Engineer: How does a binder cover exposed hydrophobic side chains when acidic ones, which are costly to strip of water, sit right beside them? That is the problem at this site on a STAS/SEC14 domain-containing protein from Flammeovirga. Both chains are numbered sequentially, with no antibody numbering scheme.

The target is: MLLDIKSDIHEISYDTDKSLMINRWLDHHVITFNNERYKNEVISWVKAFHEFSPKLCLSDLSNFQYKLSEEIQEWSATYSRKNLGKLHLQKYAVVVSQDFMTHIAIENILDEYNVSYEYQYFLTIDDAMFWLLNN

The starting nanobody is: QVQLVESGGGLVQAGGSLRLSCTASGRDVSNFDMAWFRQAPGKEREFLATVLSPNDAPYYMDSVKGRFTISRDKGKNTVYLQMDSLKPEDTAVYYCTAIEKGYPIDFYWGQGTQVTVSS

This is the structural model for those sequences.
């Protein structure tokens, strides 16, 4: 059963049969994306972890190109670490941003709370899905 | 405090190969991302390839994908760039960087090594 949380810049879906949460950043125009909107999507992502308690997660950043200041990176990391409880996550796959500096900013955020599960970076969603669904 | 030294550059004919090395000293950089950039005359420095922590997944710019291979030997504090099927447009100074995550993110740069590809 698939469950969705959607905005015009980000989608979160959960597949109950696979215990797989996917969050995907959408291709967006500059004027519709700002720090406040980014923060709201991070808050939604954390809420989705509490709601779904997934064993598998895929974050698709292939369309994410928003420039994250160091302040926002630190906020994201602190907020997620502070507000994520005990996770049942086993594997976390990240499909990398096409912009190198944007990827480094995201990696900087994720390092703050990647302690209990395997995680890897992938160039394509197909490779990420293969890794997640195969032992 | 982190010092990076590139080596392995030189003159090579089109279609040839070179292997660049970048060795870090002063600190252990095994948990840093390591990347290669290049700068051709009159152009801005451009990203080429990186190894991404924690699994050292390689990530390449399209222009070099399939021709260049990045790898890391964490025991030697060294990152490599194997460059195959070299073209005259690959002529540039090649720079290694080590990227320390944090607030702020710190970039440490080597002095560069010249690669010249003759036609």
């Amino acid at each position: 059963m698939l469950l969705d949380i959607k905005s015009d810049i980000h989608e979160i879906s959960y597949d109950t049969d696979k215990s797989l949460m996917i969050n995907r950043w959408l291709d967006h125009h500059v004027i519709t994306f700002n720090n406040e909107r980014y923060k709201n999507e991070v808050i939604s992502w954390v809420k989705a972890f509490h709601e779904f308690s997934p064993k598998l997660c895929l974050s698709d950043l292939s369309n994410f190109q928003y420039k994250l200041s160091e302040e926002i990176q630190e906020w994201s990391a602190t907020y997620s670490r502070k507000n994520l409880g005990k996770l049942h996550l086993q594997k976390y796959a990240v499909v990398v941003s096409q912009d190198f500096m944007t990827h480094i900013a995201i990696e900087n955020i994720l390092d703050e709370y990647n302690v209990s599960y395997e995680y890897q970076y992938f160039l394509t969603i197909d490779d990420a899905m293969f890794w997640l669904l195969n032992n | 405090q982190v010092q990076l030294v590139e080596s392995g550059g030189g003159l090579v004919q089109a279609g040839g190969s070179l292997r660049l090395s970048c060795t870090a000293s002063g600190r252990d950089v095994s948990n840093f991302d390591m990347a290669w950039f290049r700068q051709a005359p009159g152009k801005e420095r451009e990203f080429l390839a990186t190894v991404l922590s924690p699994n050292d997944a390689p990530y390449y710019m399209d222009s070099v994908k399939g021709r260049f291979t990045i790898s890391r030997d964490k025991g030697k504090n060294t990152v490599y760039l194997q460059m195959d099927s070299l073209k005259p447009e690959d002529t540039a100074v090649y720079y290694c960087t080590a990227i320390e995550k944090g607030y702020p993110i710190d970039f440490y740069w080597g002095q560069g090594t010249q690669v010249t590809v003759s036609s």

Analyst: Binder F37, F47, T50, Y59 and I99 gather around target F100. CDR2 lies against the target strand at Y119 to Y121, while CDR3 reaches helices bearing E70, E74, E107 and D111. Every structure and outcome here comes from computation, and none from measurement.

Engineer: How does P104R/I105L alter the interaction?

Analyst: The predicted interaction is greatly diminished. In the starting CDR3, P104 grazes target E70, while I105 packs against target I104 and N108 and hydrogen-bonds to E70 through its backbone. The variant has no reliable modelled position, and neither swap can be blamed separately. The starting design remains the current lead.

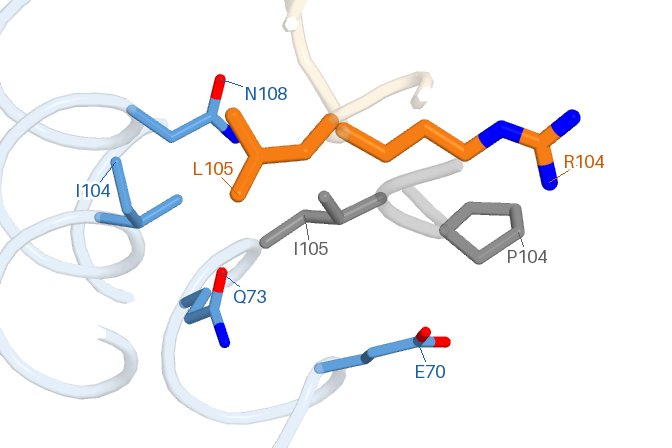
P104R/I105L is shown with old side chains in gray, new ones in orange, and target E70, Q73, I104 and N108 in blue. Here and below, any dashes link polar atoms that lie close in one sampled model; the text counts only contacts that most of the models share.

Engineer: Does the A57F/Y103T variant lose affinity?

Analyst: No, predicted affinity is roughly preserved. In CDR2, A57 only brushes target Y121, whereas F57 rests on V96, Y121, F122 and L123. In CDR3, T103 gives up the tyrosine's contacts with target Q73 and N108, keeps E74 and hydrogen-bonds to E112. A gain may offset a loss, but neither swap is carried forward.

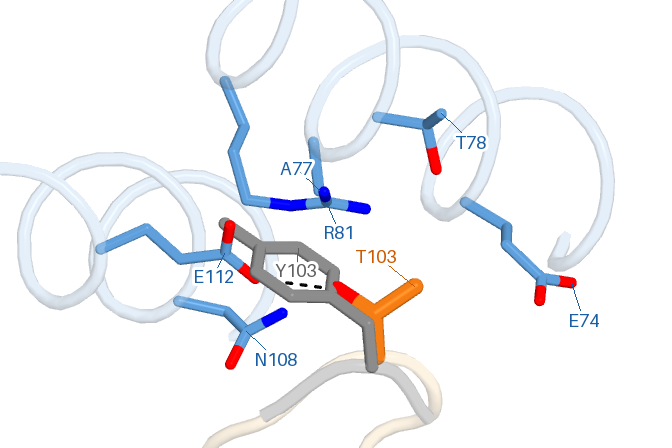
Y103T is shown near target E74, N108 and E112, with the old binder laid onto the new pose.

Engineer: Does G102N strengthen binding?

Analyst: No, modelled binding gets weaker. The backbone of G102 in CDR3 hydrogen-bonds to target N108, and with asparagine the binder cannot be placed confidently. The loop may need glycine's small size or its unusual range of backbone angles.

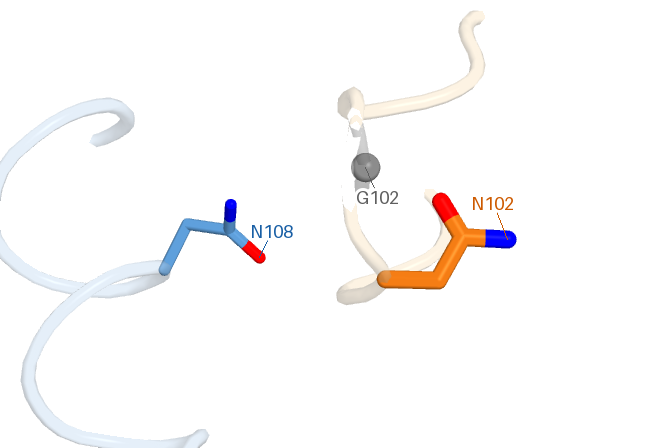
G102N is shown beside target N108.

Engineer: What does L52D/F107H do to the interaction?

Analyst: It is predicted to be much weaker. L52 in CDR2 lies against target H103 and Y121, and F107 in CDR3 against target M101. No dependable pose emerges for the variant. Both swaps put polar groups where hydrophobic ones pack, a plausible cost, though their shares are unknown.

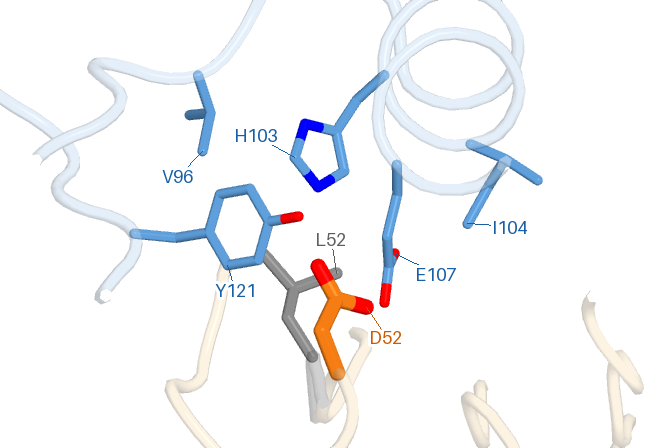
L52D is shown near target H103, E107 and Y121, with the variant laid onto the earlier pose.

Engineer: Does K101W cost affinity?

Analyst: Yes, much of the predicted affinity is lost. K101 in CDR3 runs along target E107, N108 and D111, forming salt bridges with the acids. Tryptophan is bulky and uncharged, and either property could explain why the variant finds no settled placement.

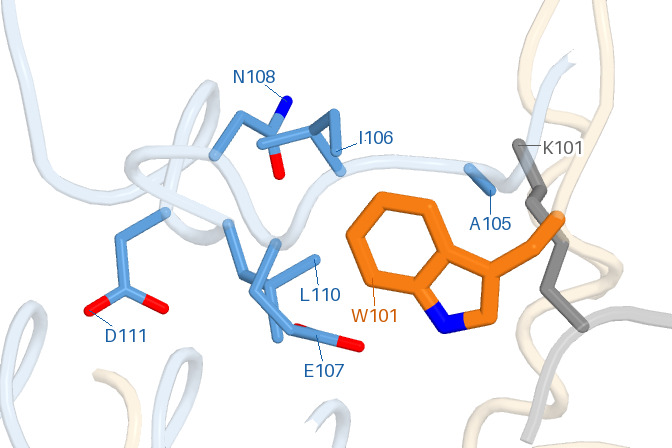
K101W is shown with target E107, N108 and D111.

Engineer: Does N55T tighten binding?

Analyst: No, computed binding stays about the same. N55 in CDR2 packs against and hydrogen-bonds to target Q120, which threonine scarcely reaches. Binder Y59 gains contact with target H103, while binder Y103 loses its hydrogen bond to the target Q73 backbone. The Q120 bond appears dispensable, and the current lead keeps N55.

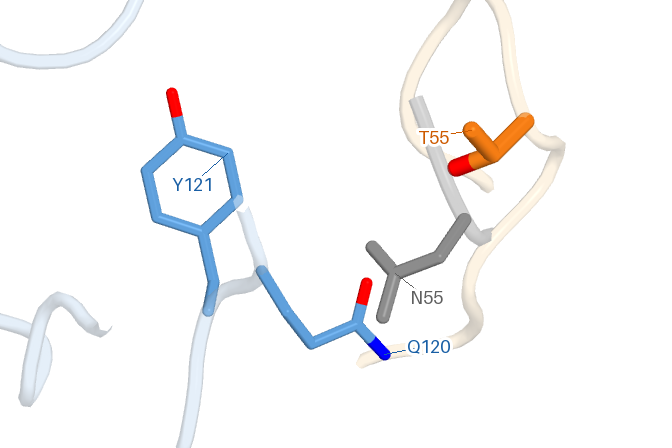
N55T is shown beside target Q120 and Y121.

Engineer: How does I99T change the interaction?

Analyst: It is sharply diminished in the prediction. I99 in CDR3 touches target F100 and I104, and the threonine variant gives no trustworthy pose. Threonine is also branched, but shorter and polar, so it probably covers this hydrophobic patch poorly.

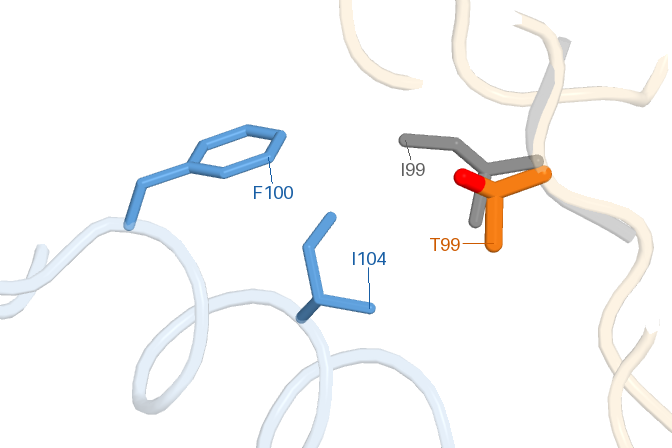
I99T is shown with target F100 and I104, with the variant laid onto the earlier pose.

Engineer: Does the S53W/Y103F variant lose affinity?

Analyst: No, it gains a great deal of predicted affinity. In CDR2, S53 skims target E107 and Y121, and W53 adds only a light touch on Y119. Lacking the hydroxyl, binder F103 loses the hydrogen bond to target Q73, yet packs against Q73, E74 and now E112 in place of N108. Binder K101 also loses its salt bridge to target D111. These contacts do not explain the gain, and neither swap can take the credit alone. Both enter the current lead.

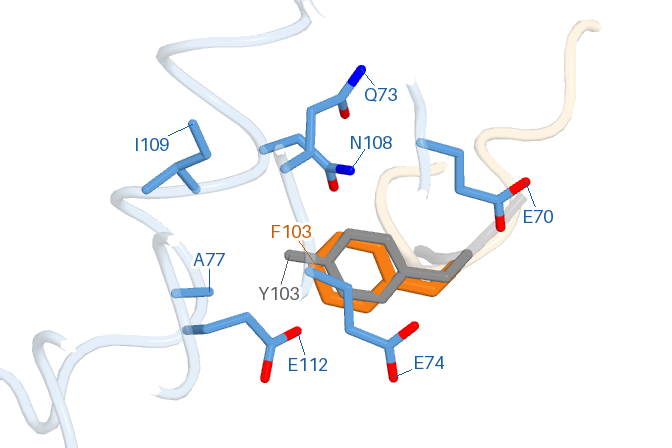
Y103F is shown among target Q73, E74, N108 and E112.

Engineer: Does D28N/F103R strengthen binding?

Analyst: No, binding is expected to weaken. Position 28 in CDR1 makes no lasting target contact with either residue. Binder R103 forms salt bridges with target E74 and E112 but loses the ring's packing against Q73 and E112. If that swap is responsible, charge pairing seems a poor trade for the aromatic surface, even among acids.

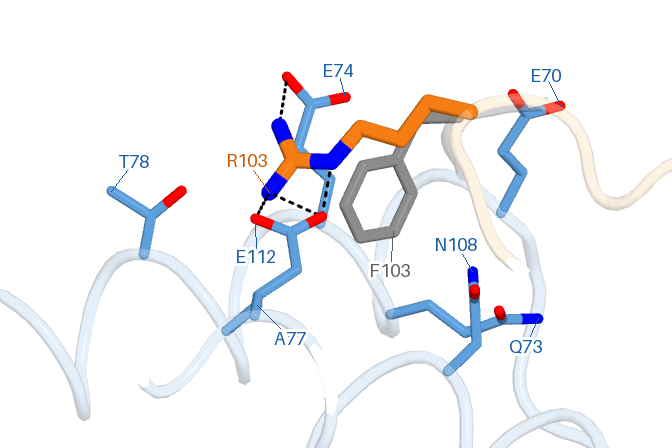
F103R is shown with target Q73, E74 and E112.

Engineer: What is the effect of T50N on the interaction?

Analyst: The modelled interaction is greatly diminished. Either residue at this CDR2 position touches target F100, but with asparagine, binder Y59 loses its contact with that ring. Binder K101 regains its salt bridge to target D111, which is not enough to compensate. A more polar amide probably disturbs the hydrophobic enclosure around F100.

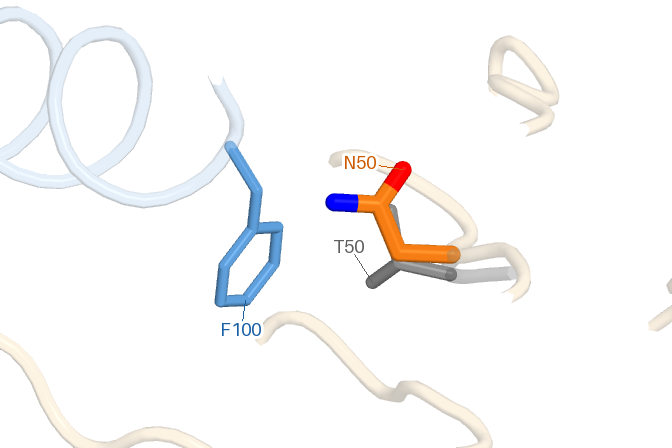
T50N is shown beside target F100.

Engineer: Does I105L on its own lose affinity?

Analyst: No, it gains predicted affinity and joins the current lead. Leucine meets the same target residues as isoleucine, I104 and N108. The new contacts appear over in CDR2, where L52 adds target V96 and L123, and W53 forms a backbone-to-backbone hydrogen bond with target Y121. Moving the side chain's branch point may let the whole binder sit more closely against the strand.

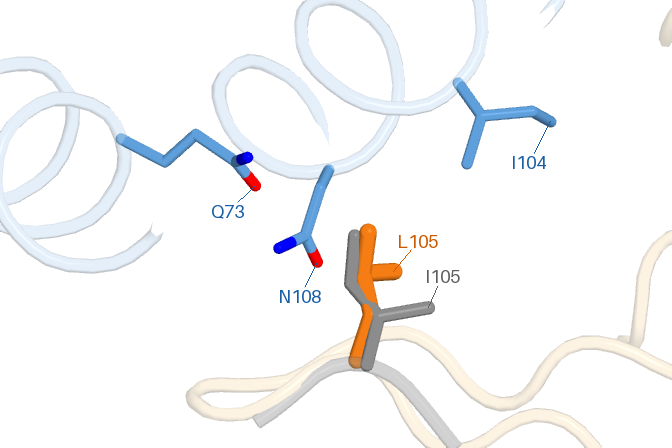
I105L is shown with target Q73, I104 and N108.

Engineer: Does F103G make binding stronger?

Analyst: No, computed binding gets far weaker. In the current lead, F103 spans target Q73, E74, A77 and E112, and with glycine the binder's placement becomes uncertain. Deleting the side chain removes that packing surface and may also loosen CDR3.

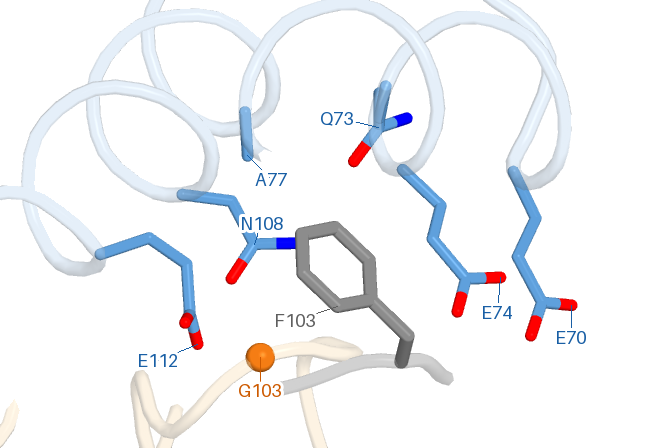
F103G is shown near target Q73, E74, A77 and E112, with the variant laid onto the earlier pose.

Engineer: How does F107L alter the interaction?

Analyst: The predicted interaction falls steeply. Binder F107 rests on target M101, whereas leucine holds no steady contact. Binder L52 also comes away from target V96, Y121 and L123. Hydrophobicity alone seems insufficient here, and the ring's reach may help seat the rest of the binder.

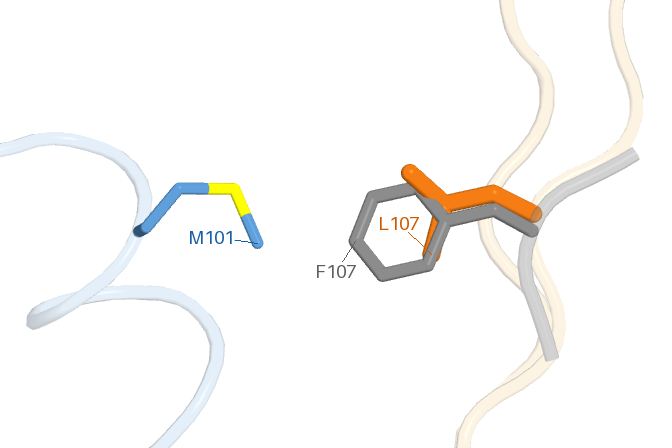
F107L is shown beside target M101.

Engineer: Does the W53Y/K101N variant give up affinity?

Analyst: Yes, the predicted loss is large. Binder W53 now packs against target Y119 and Y121, while tyrosine only grazes them and lacks the backbone hydrogen bond. Binder N101 keeps target N108 and D111 but loses E107 and its salt bridge. Binder P54 and N55 gain contacts along the strand as L52 loses target V96, Y121 and L123. Either swap could be responsible.

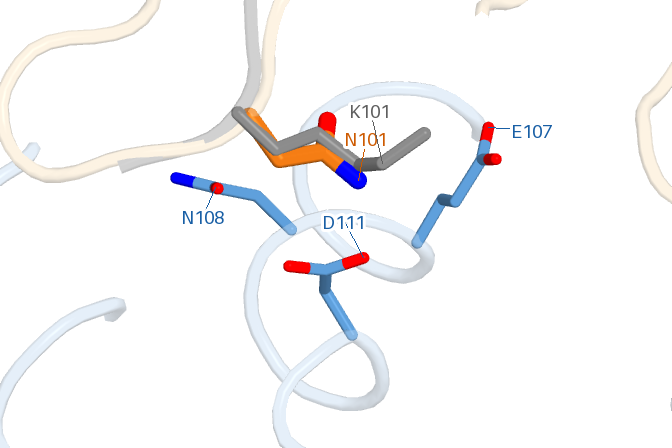
K101N is shown with target E107, N108 and D111.

Engineer: Does K101R strengthen binding?

Analyst: No, modelled binding is about unchanged. Arginine keeps the lysine's packing and its salt bridge to target E107, and adds a bridge to D111. The backbone of binder L105 also gains a hydrogen bond to target E70. A long cation reaching E107 seems to be enough, and the current lead retains lysine.

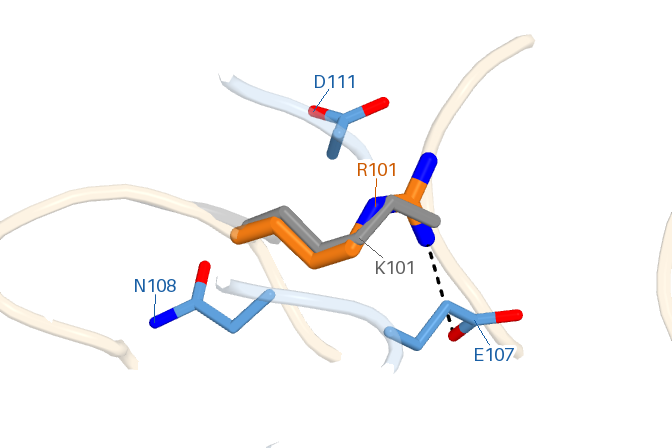
K101R is shown alongside target E107, N108 and D111.

Engineer: What does P104R alone do to the interaction?

Analyst: It is predicted to be greatly diminished. Binder P104 sits against target E70 in the current lead, and arginine yields no credible pose despite its complementary charge. Proline restricts the backbone and may hold CDR3 in shape. This also makes P104R the likelier cause of the earlier P104R/I105L result.

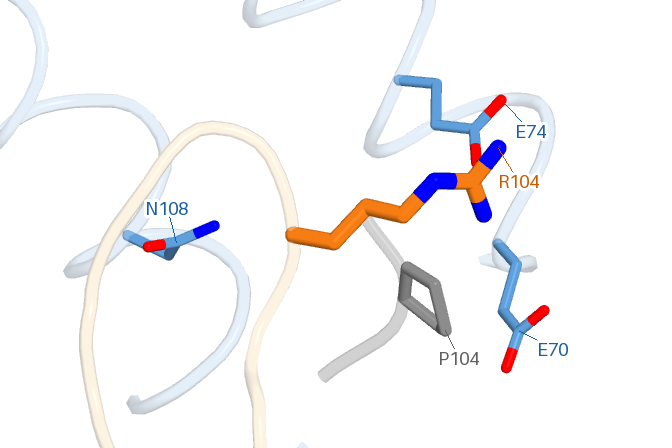
P104R is shown near target E70, E74 and N108.

Engineer: Does K101W/L105Y lose affinity?

Analyst: Yes, computed affinity drops heavily. Binder W101 covers the lysine's partners plus target I104, but cannot form the salt bridge to E107. Binder Y105 keeps target I104 and N108 and adds M101. Elsewhere, binder N55 gains packing on target Q120, but binder D33 loses target I104, and binder L52 loses target V96 and L123. Lost charge, added bulk or both may outweigh the new contacts.

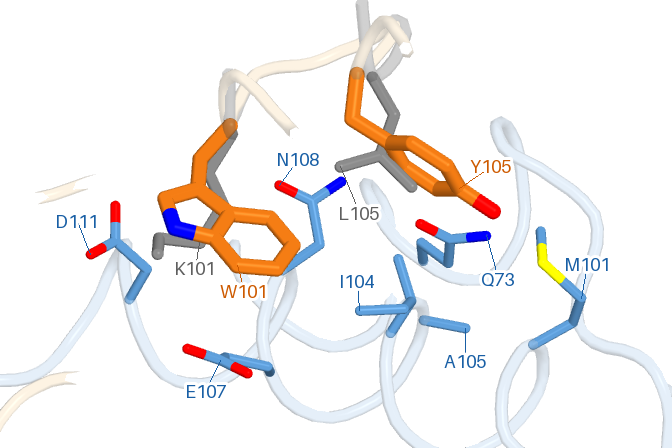
K101W/L105Y is shown with target M101, I104, E107, N108 and D111.

Engineer: Does F103L/P104V improve binding?

Analyst: No, predicted binding gets much weaker. The swaps remove the ring lying on target Q73, E74, A77 and E112 and the proline against target E70, and the variant cannot be placed reliably. Both replacements are hydrophobic, which suggests that shape or loop rigidity matters, although their effects cannot be separated.

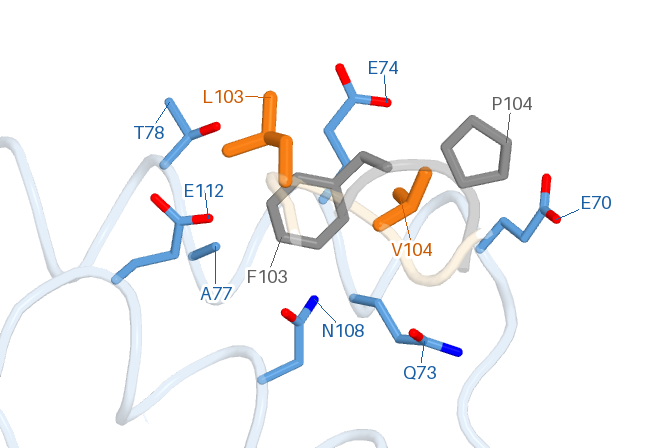
F103L/P104V is shown among target E70, Q73, E74, A77 and E112.

Engineer: Which design comes out best overall?

Analyst: The one carrying S53W/Y103F/I105L. It is predicted to bind far better than the starting design, and its interface is modelled with confidence.

Its sequence is: QVQLVESGGGLVQAGGSLRLSCTASGRDVSNFDMAWFRQAPGKEREFLATVLWPNDAPYYMDSVKGRFTISRDKGKNTVYLQMDSLKPEDTAVYYCTAIEKGFPLDFYWGQGTQVTVSS

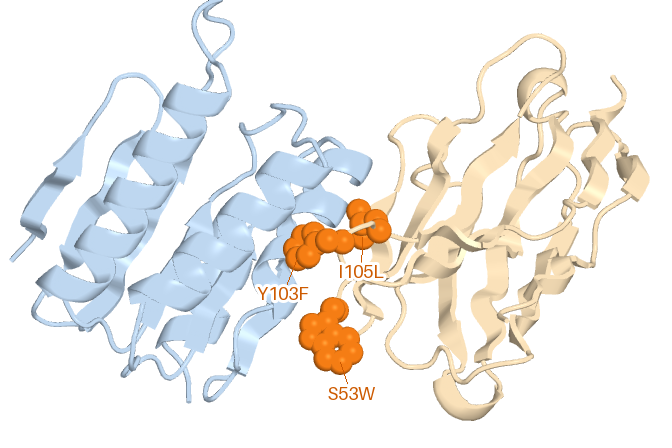
The whole final complex is shown with the target in pale blue, the binder in pale orange and the S53W/Y103F/I105L side chains as orange spheres.

Engineer: So what does this target want from a binder?

Analyst: The predictions favor a closely fitted, mostly hydrophobic center. Binder F37, F47, T50 and I99 surround target F100, binder F107 reaches target M101, and leucine is preferred to isoleucine at binder position 105, against target I104 and N108. Along the target strand, they favor binder L52 and W53 seated against Y121, though the tryptophan's own contribution is never isolated. Binder position 55 tolerates threonine.

On the acidic helices, they favor a long positive side chain, lysine or arginine, at binder position 101, paired with target E107. It is followed by glycine at 102, phenylalanine at 103 and proline at 104. Threonine can stand in for the starting tyrosine at 103, but that is seen only together with A57F.

They argue against adding polarity around target F100, shortening binder F107, removing the charge at binder position 101, or replacing that loop's glycine or proline. A nearby acid is not reason enough to add arginine, and extra salt bridges need not improve predicted binding. Each swap is best judged across the whole interface, because a change in CDR3 can alter how CDR2 meets the target.